# A helical minibinder against a bacterial single-stranded DNA-binding protein

The surface our binder covers is a patch of β-strands and adjoining loops, rich in threonine and arginine. It belongs to a single-stranded DNA-binding protein from Pseudomonadota, possibly just one domain of it.

Target sequence: MQKNVFVGNLAKTPTITGTGDRAVARFTLIANEYAGKDRETGEARERSVSIQFTAFRGKAESIAKHAMRGDQLIVDYRVENNDYEKDGETVYGFNFIVEDFQFGAPGKEKREQFKASV

Starting binder, 79 residues: GFRLLKEFYRELKRAGAGNEEFQRLFRELDRYFERAERRLGIESDEELIDQFYMIVANMPEEFQRFVNRQDREFYARNQ

Predicted structure:
Amino acid sequence: MQKNVFVGNLAKTPTITGTGDRAVARFTLIANEYAGKDRETGEARERSVSIQFTAFRGKAESIAKHAMRGDQLIVDYRVENNDYEKDGETVYGFNFIVEDFQFGAPGKEKREQFKASV
Amino acid sequence: GFRLLKEFYRELKRAGAGNEEFQRLFRELDRYFERAERRLGIESDEELIDQFYMIVANMPEEFQRFVNRQDREFYARNQ
């Protein structure tokens, strides 16, 4: 059983390939996380964490249609193995598959676009 | 199905034959189809189709736009 949630901001406006049942969108979310304190200044340190997600079908279309660079997404996801052979060796990898999502805070670009449409 | 995807791919290659920058990308997709033929009966058509579009989704945006234009035209004819 997996329980996975990631909250982050889009690194780029998502692209999509295919339509309908063939639709796939891949996108990267970036989250800044607390990474302890700087020993000399006492200031909080941050570390960026990024995950590339894959969405399918209606979720892919909704994300590609509405989301822009910098927008926050809240993603429930599953991790799948993505192992393949290259030159006789197994390359071990993972896919991060969107199961559900919500739009969070809009990014700067979306806020500017909204102002222009009023 | 997967058979229709192979027909689409043949048309993609034909439409993109004159673009030198696309040829490396077609070679990568050729390798995908070689692997996919070995996976027939093990993976579903849907899984194989998803893999194709996942691979394209990691390619340069110019190529993605080209594929999407061809995808729209091809599947409109085959509805």
């Amino acid at each position: 059983m997996q329980k996975n949630v990631f909250v982050g901001n889009l690194a780029k406006t998502p692209t999509i390939t295919g339509t309908g049942d063939r639709a796939v969108a891949r996108f990267t979310l970036i989250a800044n996380e607390y990474a302890g304190k700087d020993r000399e200044t006492g200031e909080a340190r941050e570390r960026s964490v990024s995950i590339q997600f894959t969405a399918f079908r209606g979720k892919a279309e909704s994300i590609a249609k509405h989301a822009m660079r910098g927008d926050q997404l809240i993603v429930d996801y599953r991790v799948e193995n993505n192992d393949y052979e290259k030159d006789g060796e197994t390359v071990y990898g993972f896919n991060f598959i969107v199961e559900d999502f919500q739009f969070g805070a809009p990014g700067k670009e979306k806020r500017e676009q909204f102002k222009a449409s009023v | 199905g997967f058979r229709l995807l192979k027909e689409f791919y043949r048309e993609l290659k034909r439409a993109g034959a004159g673009n030198e920058e696309f040829q490396r990308l077609f070679r990568e997709l050729d390798r995908y189809f070689e692997r996919a033929e070995r996976r027939l009966g093990i993976e579903s058509d849907e899984e194989l189709i998803d893999q194709f579009y996942m691979i394209v989704a990691n390619m340069p945006e110019e190529f993605q736009r080209f594929v999407n234009r061809q995808d729209r035209e091809f599947y409109a004819r085959n509805q």

All structures and binding changes described here are computed predictions for each variant, not measurements.

The target's strands present Val24, Arg26, Gln52, Thr54 and Phe56. Its loops supply Arg57 and the stretch from Thr15 to Arg22. The binder's helix 3 lies across both strands and loops, while helix 4 follows the threonine-rich stretch. Each candidate is built on the current lead, the best design so far, and compared with it. Mutations always refer to the binder.

## The face of helix 3

We begin with Leu25→His and Ile49→Val. Leu25, in helix 2, has no steady contact with the target, while Ile49 rests against the target's Arg22. Following these mutations, the binder is predicted to bind more tightly, and this candidate becomes the current lead.

Val49 still packs on Arg22, and His25 makes no lasting contact. Valine evidently suffices to meet the arginine, but the contacts do not explain the gain.

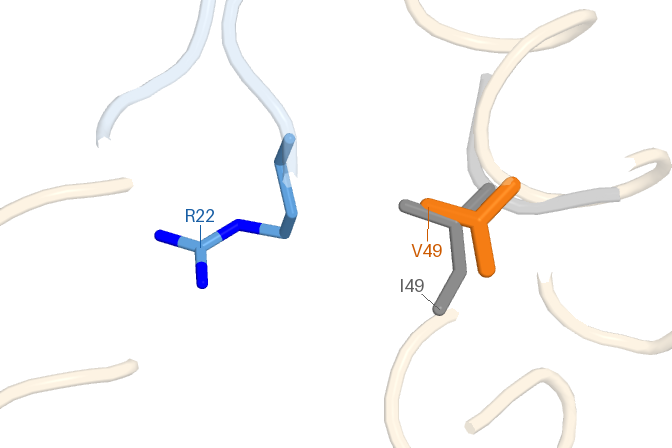
Ile49→Val beside the target's Arg22, with the old side chain gray, the new one orange and target residues blue. Each close-up shows one of several predicted models, with close polar atoms joined by dashes; the text counts only contacts that most of the models share.

Next come Asp50→Gln and Tyr53→Arg. Asp50 packs on the target's Phe56 and forms a salt bridge with its Arg57. Tyr53 lies against the target's Thr17, Gly18, Arg22 and Val24, hydrogen-bonding to Arg22 and, through backbone, to Thr17. In this variant, the modelled interaction is greatly weakened.

No reliable bound arrangement emerges. Plausibly, losing an acid and replacing a broad ring with a positive charge suits this arginine-rich surface poorly.

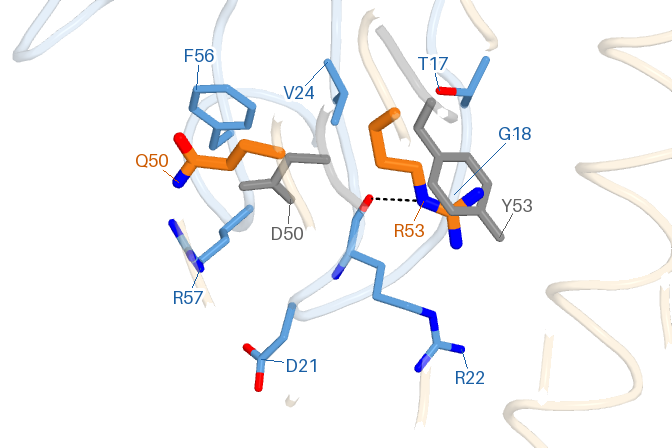
Tyr53→Arg and Asp50→Gln, with the target's Thr17, Arg22, Val24, Phe56 and Arg57.

Another candidate combines Asp50→Ile with Arg35→His, in helix 2. Asp50 pairs with the target's Arg57, whereas Arg35 only grazes its Tyr84 and Glu85. The computed verdict is destabilizing for binding.

His35 has no steady contact. Ile50 packs on the target's Arg22, Val24 and Phe56 but cannot form the salt bridge. The binder's Met54 also leaves the target's Thr54, and its Asn58 loses a hydrogen bond to Gln52. Extra nonpolar contact seems not to repay these losses.

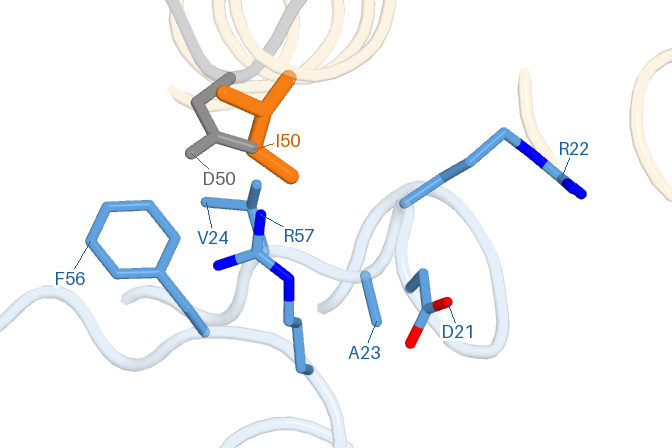
Asp50→Ile among the target's Arg22, Val24, Phe56 and Arg57.

## The charged rim

Consider Glu46→Asp with Asp71→Glu. Glu46 packs against and ion-pairs with the target's Arg57, and Asp71, in helix 4, pairs with its Arg22. Should both mutations be made, recognition is expected to continue about unaltered, so the lead stays.

The shorter Asp46 falls out of contact. The longer Glu71 keeps its salt bridge, packs on the target's Gly18 and hydrogen-bonds to Thr19, while the binder's Tyr53 loses its hydrogen bond to Arg22. Gains and losses may cancel, or the salt bridge at 46 may matter little.

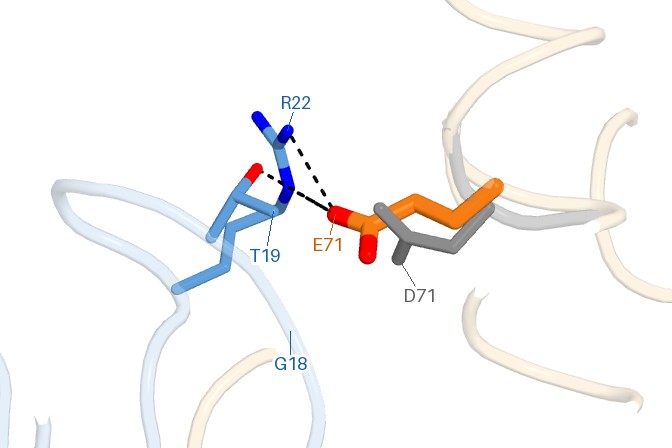
Asp71→Glu with the target's Gly18, Thr19 and Arg22.

Now take Glu46→Gln and Glu47→Lys. Glu46 again starts paired with the target's Arg57, and Glu47 has no steady partner. With these mutations, the binder is predicted to hold the target more tightly, and both are carried forward.

Gln46 still packs on Arg57 and hydrogen-bonds to the backbone of the target's Asp21, while Lys47 brushes its Glu80. The binder's Met54 gains a backbone hydrogen bond with Arg26, although Tyr53 and Asn58 lose their hydrogen bonds to Arg22 and Arg26, respectively. An amide can donate a hydrogen bond where a carboxylate cannot, which may help, but either mutation could be responsible.

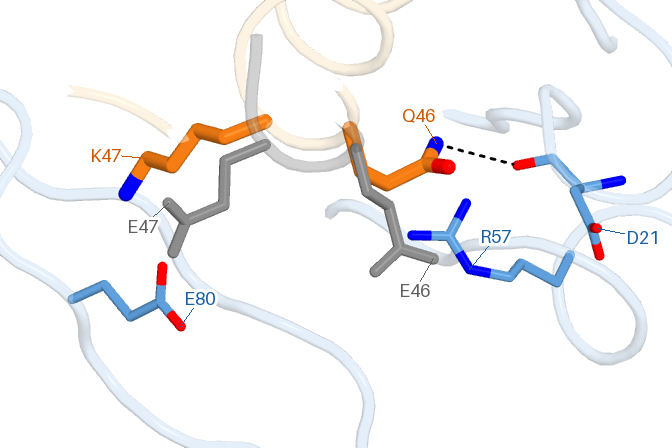
Glu46→Gln and Glu47→Lys with the target's Asp21, Arg57 and Glu80.

## The centre of the patch

The following candidate carries Asp50→Asn and Tyr53→Glu. Asp50 meets the target's Phe56 and Arg57, and Tyr53 spans Thr17, Gly18, Arg22 and Val24. Here the predicted interaction is much weaker.

The complex cannot be placed with confidence. Asparagine keeps aspartate's shape without its charge, and glutamate offers no flat packing surface. An acid at 53 apparently cannot make up for these losses.

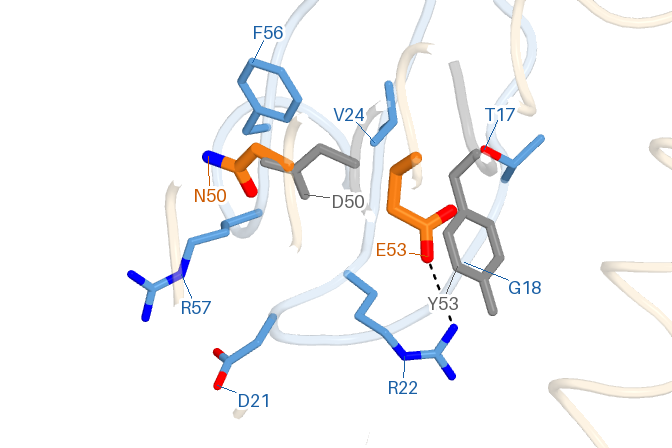
Tyr53→Glu and Asp50→Asn, with the target's Thr17, Arg22, Val24, Phe56 and Arg57.

We turn to Arg35→Asn and Asn58→Leu. Arg35 skims the target's Tyr84 and Glu85, while Asn58 packs on its Arg26 and hydrogen-bonds to Gln52. The pair is computed to be roughly neutral for binding and is not adopted.

Asn35 makes no steady contact. Leu58 keeps the packing on Arg26 without the hydrogen bond, and the binder's Met54 loses its backbone bond to Arg26. Neither bond appears essential.

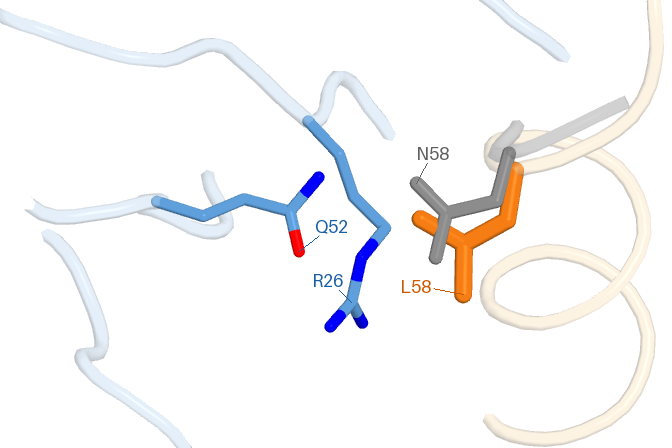
Asn58→Leu beside the target's Arg26 and Gln52.

Asp50→Glu and Tyr53→Phe alter the salt-bridge partner of the target's Arg57 and the ring beside its Arg22 and Val24. If they are made, predicted recognition deteriorates sharply.

Both new residues keep their predecessors' contacts, and the binder's Lys47 even gains a salt bridge with Glu80. However, Met54 loses its backbone bond to the target's Arg26, and helix 4's Glu61 and Gln64 both let go of the target's Thr15. A longer acid or a missing hydroxyl may shift how the binder sits. Conserving local chemistry need not conserve the wider fit.

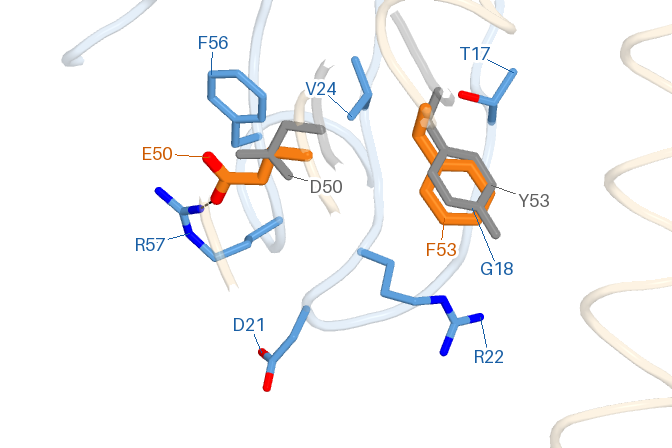
Tyr53→Phe and Asp50→Glu, with the target's Thr17, Arg22, Val24, Phe56 and Arg57.

## Helix 4 and the margins

Arg35→Tyr comes with Tyr75→Glu. Arg35 has only a glancing contact with the target, while Tyr75 packs on its Arg22. Following these mutations, the binder is expected to bind far less tightly.

Tyr35 finds no steady partner, and Glu75 merely grazes the target's Thr19 and Arg22. The binder's Tyr53 regains its hydrogen bond to Arg22, but Met54 loses its packing on Val24 and its backbone bond to Arg26. Lost packing at 75 is a likely cause: an acid placed near an arginine does not necessarily pair with it.

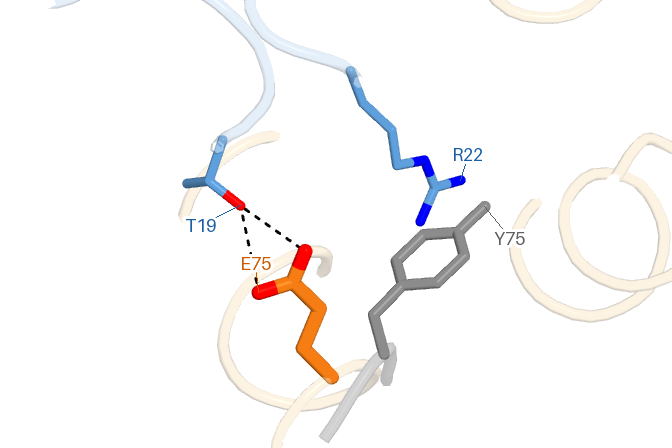
Tyr75→Glu with the target's Thr19 and Arg22.

Next are Gln46→Gly and Tyr75→Asn. Gln46 links the target's Asp21 backbone and Arg57, and Tyr75 covers its Arg22. In this variant, the computed interaction is severely weakened.

There is no dependable binding pose to inspect. Glycine removes a side chain and tends to loosen a helix, while asparagine is much smaller than tyrosine, so either could contribute.

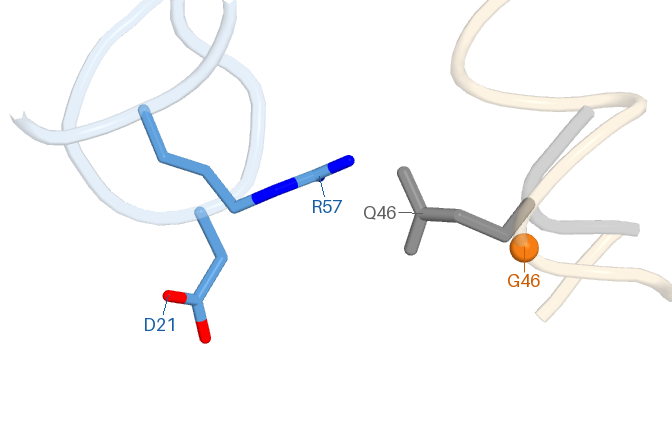
Gln46→Gly with the target's Asp21 and Arg57.

Phe66→Leu and Gln70→Leu both lie in helix 4, at positions with no steady target contact. The predicted verdict is stabilizing for binding, and this candidate becomes the current lead.

Neither leucine contacts the target steadily, and the binder's Met54 gives up its packing on Val24. The contacts offer no explanation. Leucine favors helices, so an effect on the binder's own fold is possible.

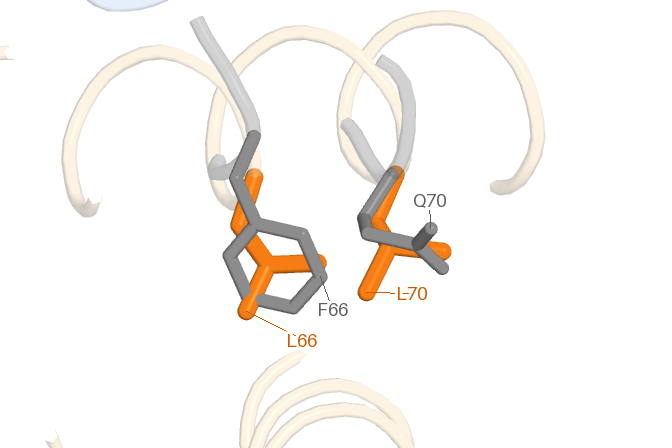
Phe66→Leu and Gln70→Leu, with no target residue close enough to be drawn.

Now consider Ala57→Tyr and Asn68→Glu. The binder's Ala57 sits against the target's Arg26, and Asn68 hydrogen-bonds to the backbone of its Ile16 and Gly18. Should these be made, recognition is predicted to deteriorate greatly.

No convincing complex results. Tyrosine may be too bulky for the alanine's place, and glutamate lacks the amide donor that lets asparagine bond to backbone carbonyls.

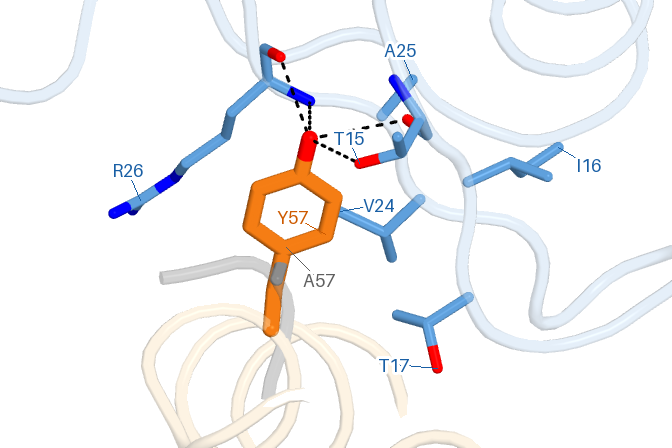
Ala57→Tyr near the target's Thr15, Thr17, Val24 and Arg26.

## Along the loop from Thr15 to Arg22

Val49→Glu and Glu61→His change residues that pack on the target's Arg22 and Thr15, respectively. With them, the binder is predicted to bind less tightly.

Both contacts persist, but Glu49 forms no salt bridge with Arg22, and the binder's Gln46 loses its bond to the Asp21 backbone. Position 49 may prefer a nonpolar group, like its earlier isoleucine and valine, though His61 could share the blame.

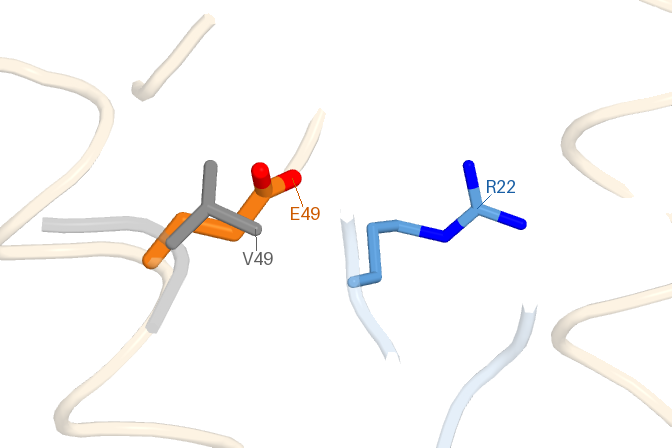
Val49→Glu beside the target's Arg22.

Another candidate pairs Arg72→Lys with Tyr75→Leu. Arg72 lightly touches the target's Thr19, and Tyr75 lies on its Arg22. In this variant, the modelled interaction is weakened.

Lys72 and Leu75 keep those contacts, and the binder's Tyr53 regains its hydrogen bond to Arg22, but Val49 no longer packs there. Leucine may support the arginine less well than tyrosine's flat ring does.

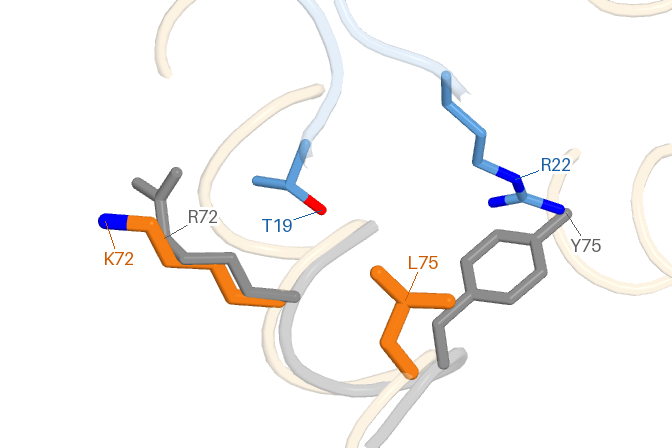
Tyr75→Leu and Arg72→Lys with the target's Thr19 and Arg22.

Val56→Gln and Gln64→Tyr replace residues that both pack on the target's Thr17. Gln64 also hydrogen-bonds to its Thr15. The computed verdict is strongly destabilizing.

The binder's position becomes uncertain. Both replacements are larger, so crowding around Thr17 is a reasonable guess.

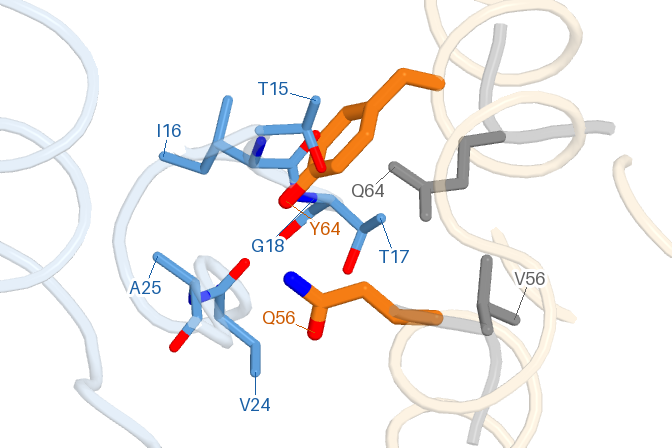
Gln64→Tyr and Val56→Gln, laid onto the earlier design's pose, with the target's Thr15, Ile16, Thr17 and Gly18.

Gln46→Glu restores a starting residue, here alongside Tyr75→Trp. Gln46 contacts the target's Asp21 backbone and Arg57, and Tyr75 its Arg22. If both are made, recognition is expected to decline.

Glu46 recovers the salt bridge with Arg57 but lacks the backbone bond, and Trp75 still packs on Arg22. This fits a preference for glutamine at 46, although the larger ring could equally be at fault.

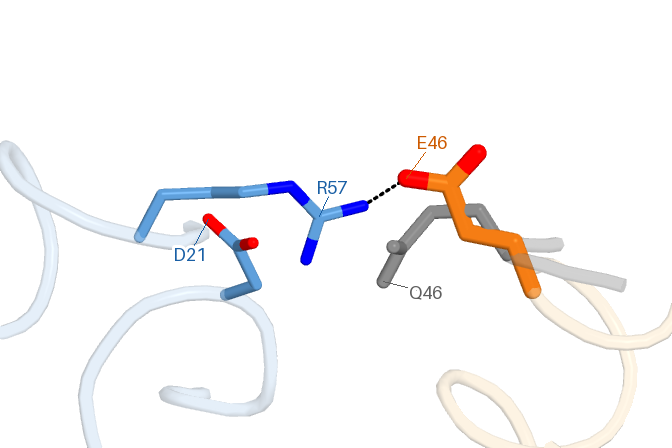
Gln46→Glu with the target's Asp21 and Arg57.

Take Asp71→Ser with Tyr75→Arg. In the current lead, Asp71 hydrogen-bonds to the target's Thr19 and ion-pairs with Arg22, on which Tyr75 packs. Following these mutations, predicted binding is far weaker.

No trustworthy pose is found. Arg22 loses an acidic partner and gains a positive neighbor, so repulsion is plausible.

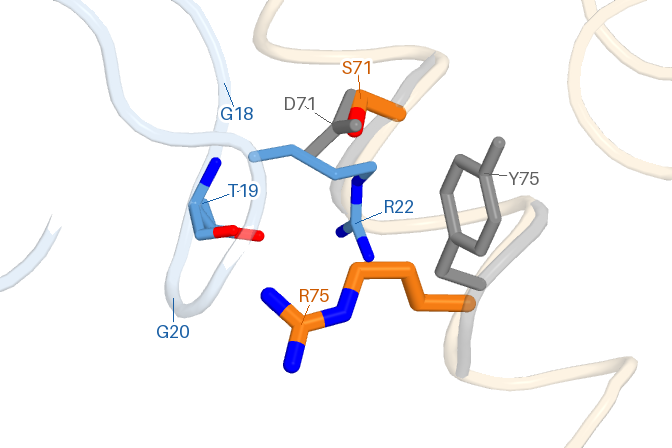
Asp71→Ser and Tyr75→Arg, laid onto the earlier design's pose, with the target's Gly18, Thr19, Gly20 and Arg22.

Met54→Pro is combined with Tyr75→Glu. Met54 packs on the target's Thr54 and Phe56 and makes a backbone hydrogen bond with Arg26, while Tyr75 covers Arg22. The modelled interaction is greatly weakened.

Again the placement is unreliable. Proline probably disturbs helix 3, but Glu75 also appeared in an earlier, much poorer candidate, so proline cannot be singled out.

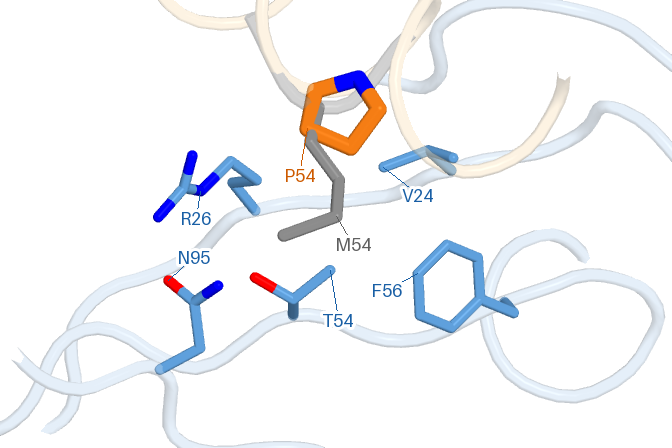
Met54→Pro with the target's Val24, Arg26, Thr54, Phe56 and Asn95.

## The whole interface

The best design carries Leu25→His, Glu46→Gln, Glu47→Lys, Ile49→Val, Phe66→Leu and Gln70→Leu. It is predicted to bind far better than the starting binder, with a confidently modelled interface.

Final sequence: GFRLLKEFYRELKRAGAGNEEFQRHFRELDRYFERAERRLGIESDQKLVDQFYMIVANMPEEFQRLVNRLDREFYARNQ

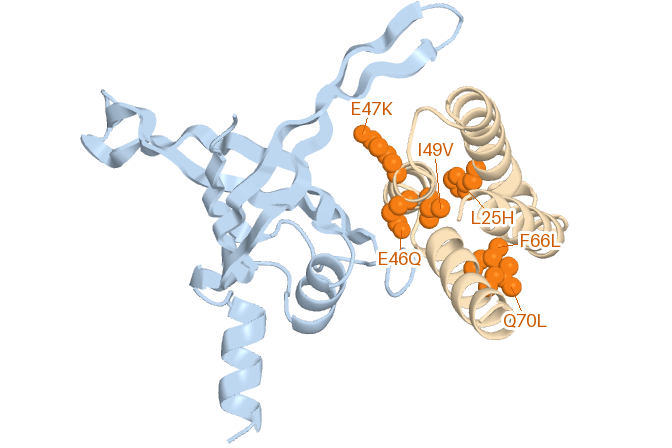
The final complex, with the target pale blue, the binder pale orange and side chains that differ from the start as orange spheres.

## What the target wants

Because every candidate changes a pair of residues, preferences at single positions remain inferences.

In helix 3, the predictions favor a short acid, Asp50, against the target's Phe56 and Arg57, together with Tyr53 across its Thr17, Gly18, Arg22 and Val24. They favor a neutral amide at binder position 46, compact nonpolar residues at 49, 56 and 57, and Met54 over the strands. Position 58 appears to accept asparagine or leucine.

In helix 4, they favor amides at 64 and 68 to hydrogen-bond with the target's loop. The target's Arg22 is best served by an acid at 71 and tyrosine at 75, where every replacement tried belongs to a poorer candidate. Leucines at 66 and 70 are favored as a pair, despite lying off the interface.

The predictions argue against added bulk near the target's Thr17 and Arg26, positive charge beside its Arg22, and glycine or proline in helix 3. They also discourage trading a packing residue for an acid simply because an arginine is near.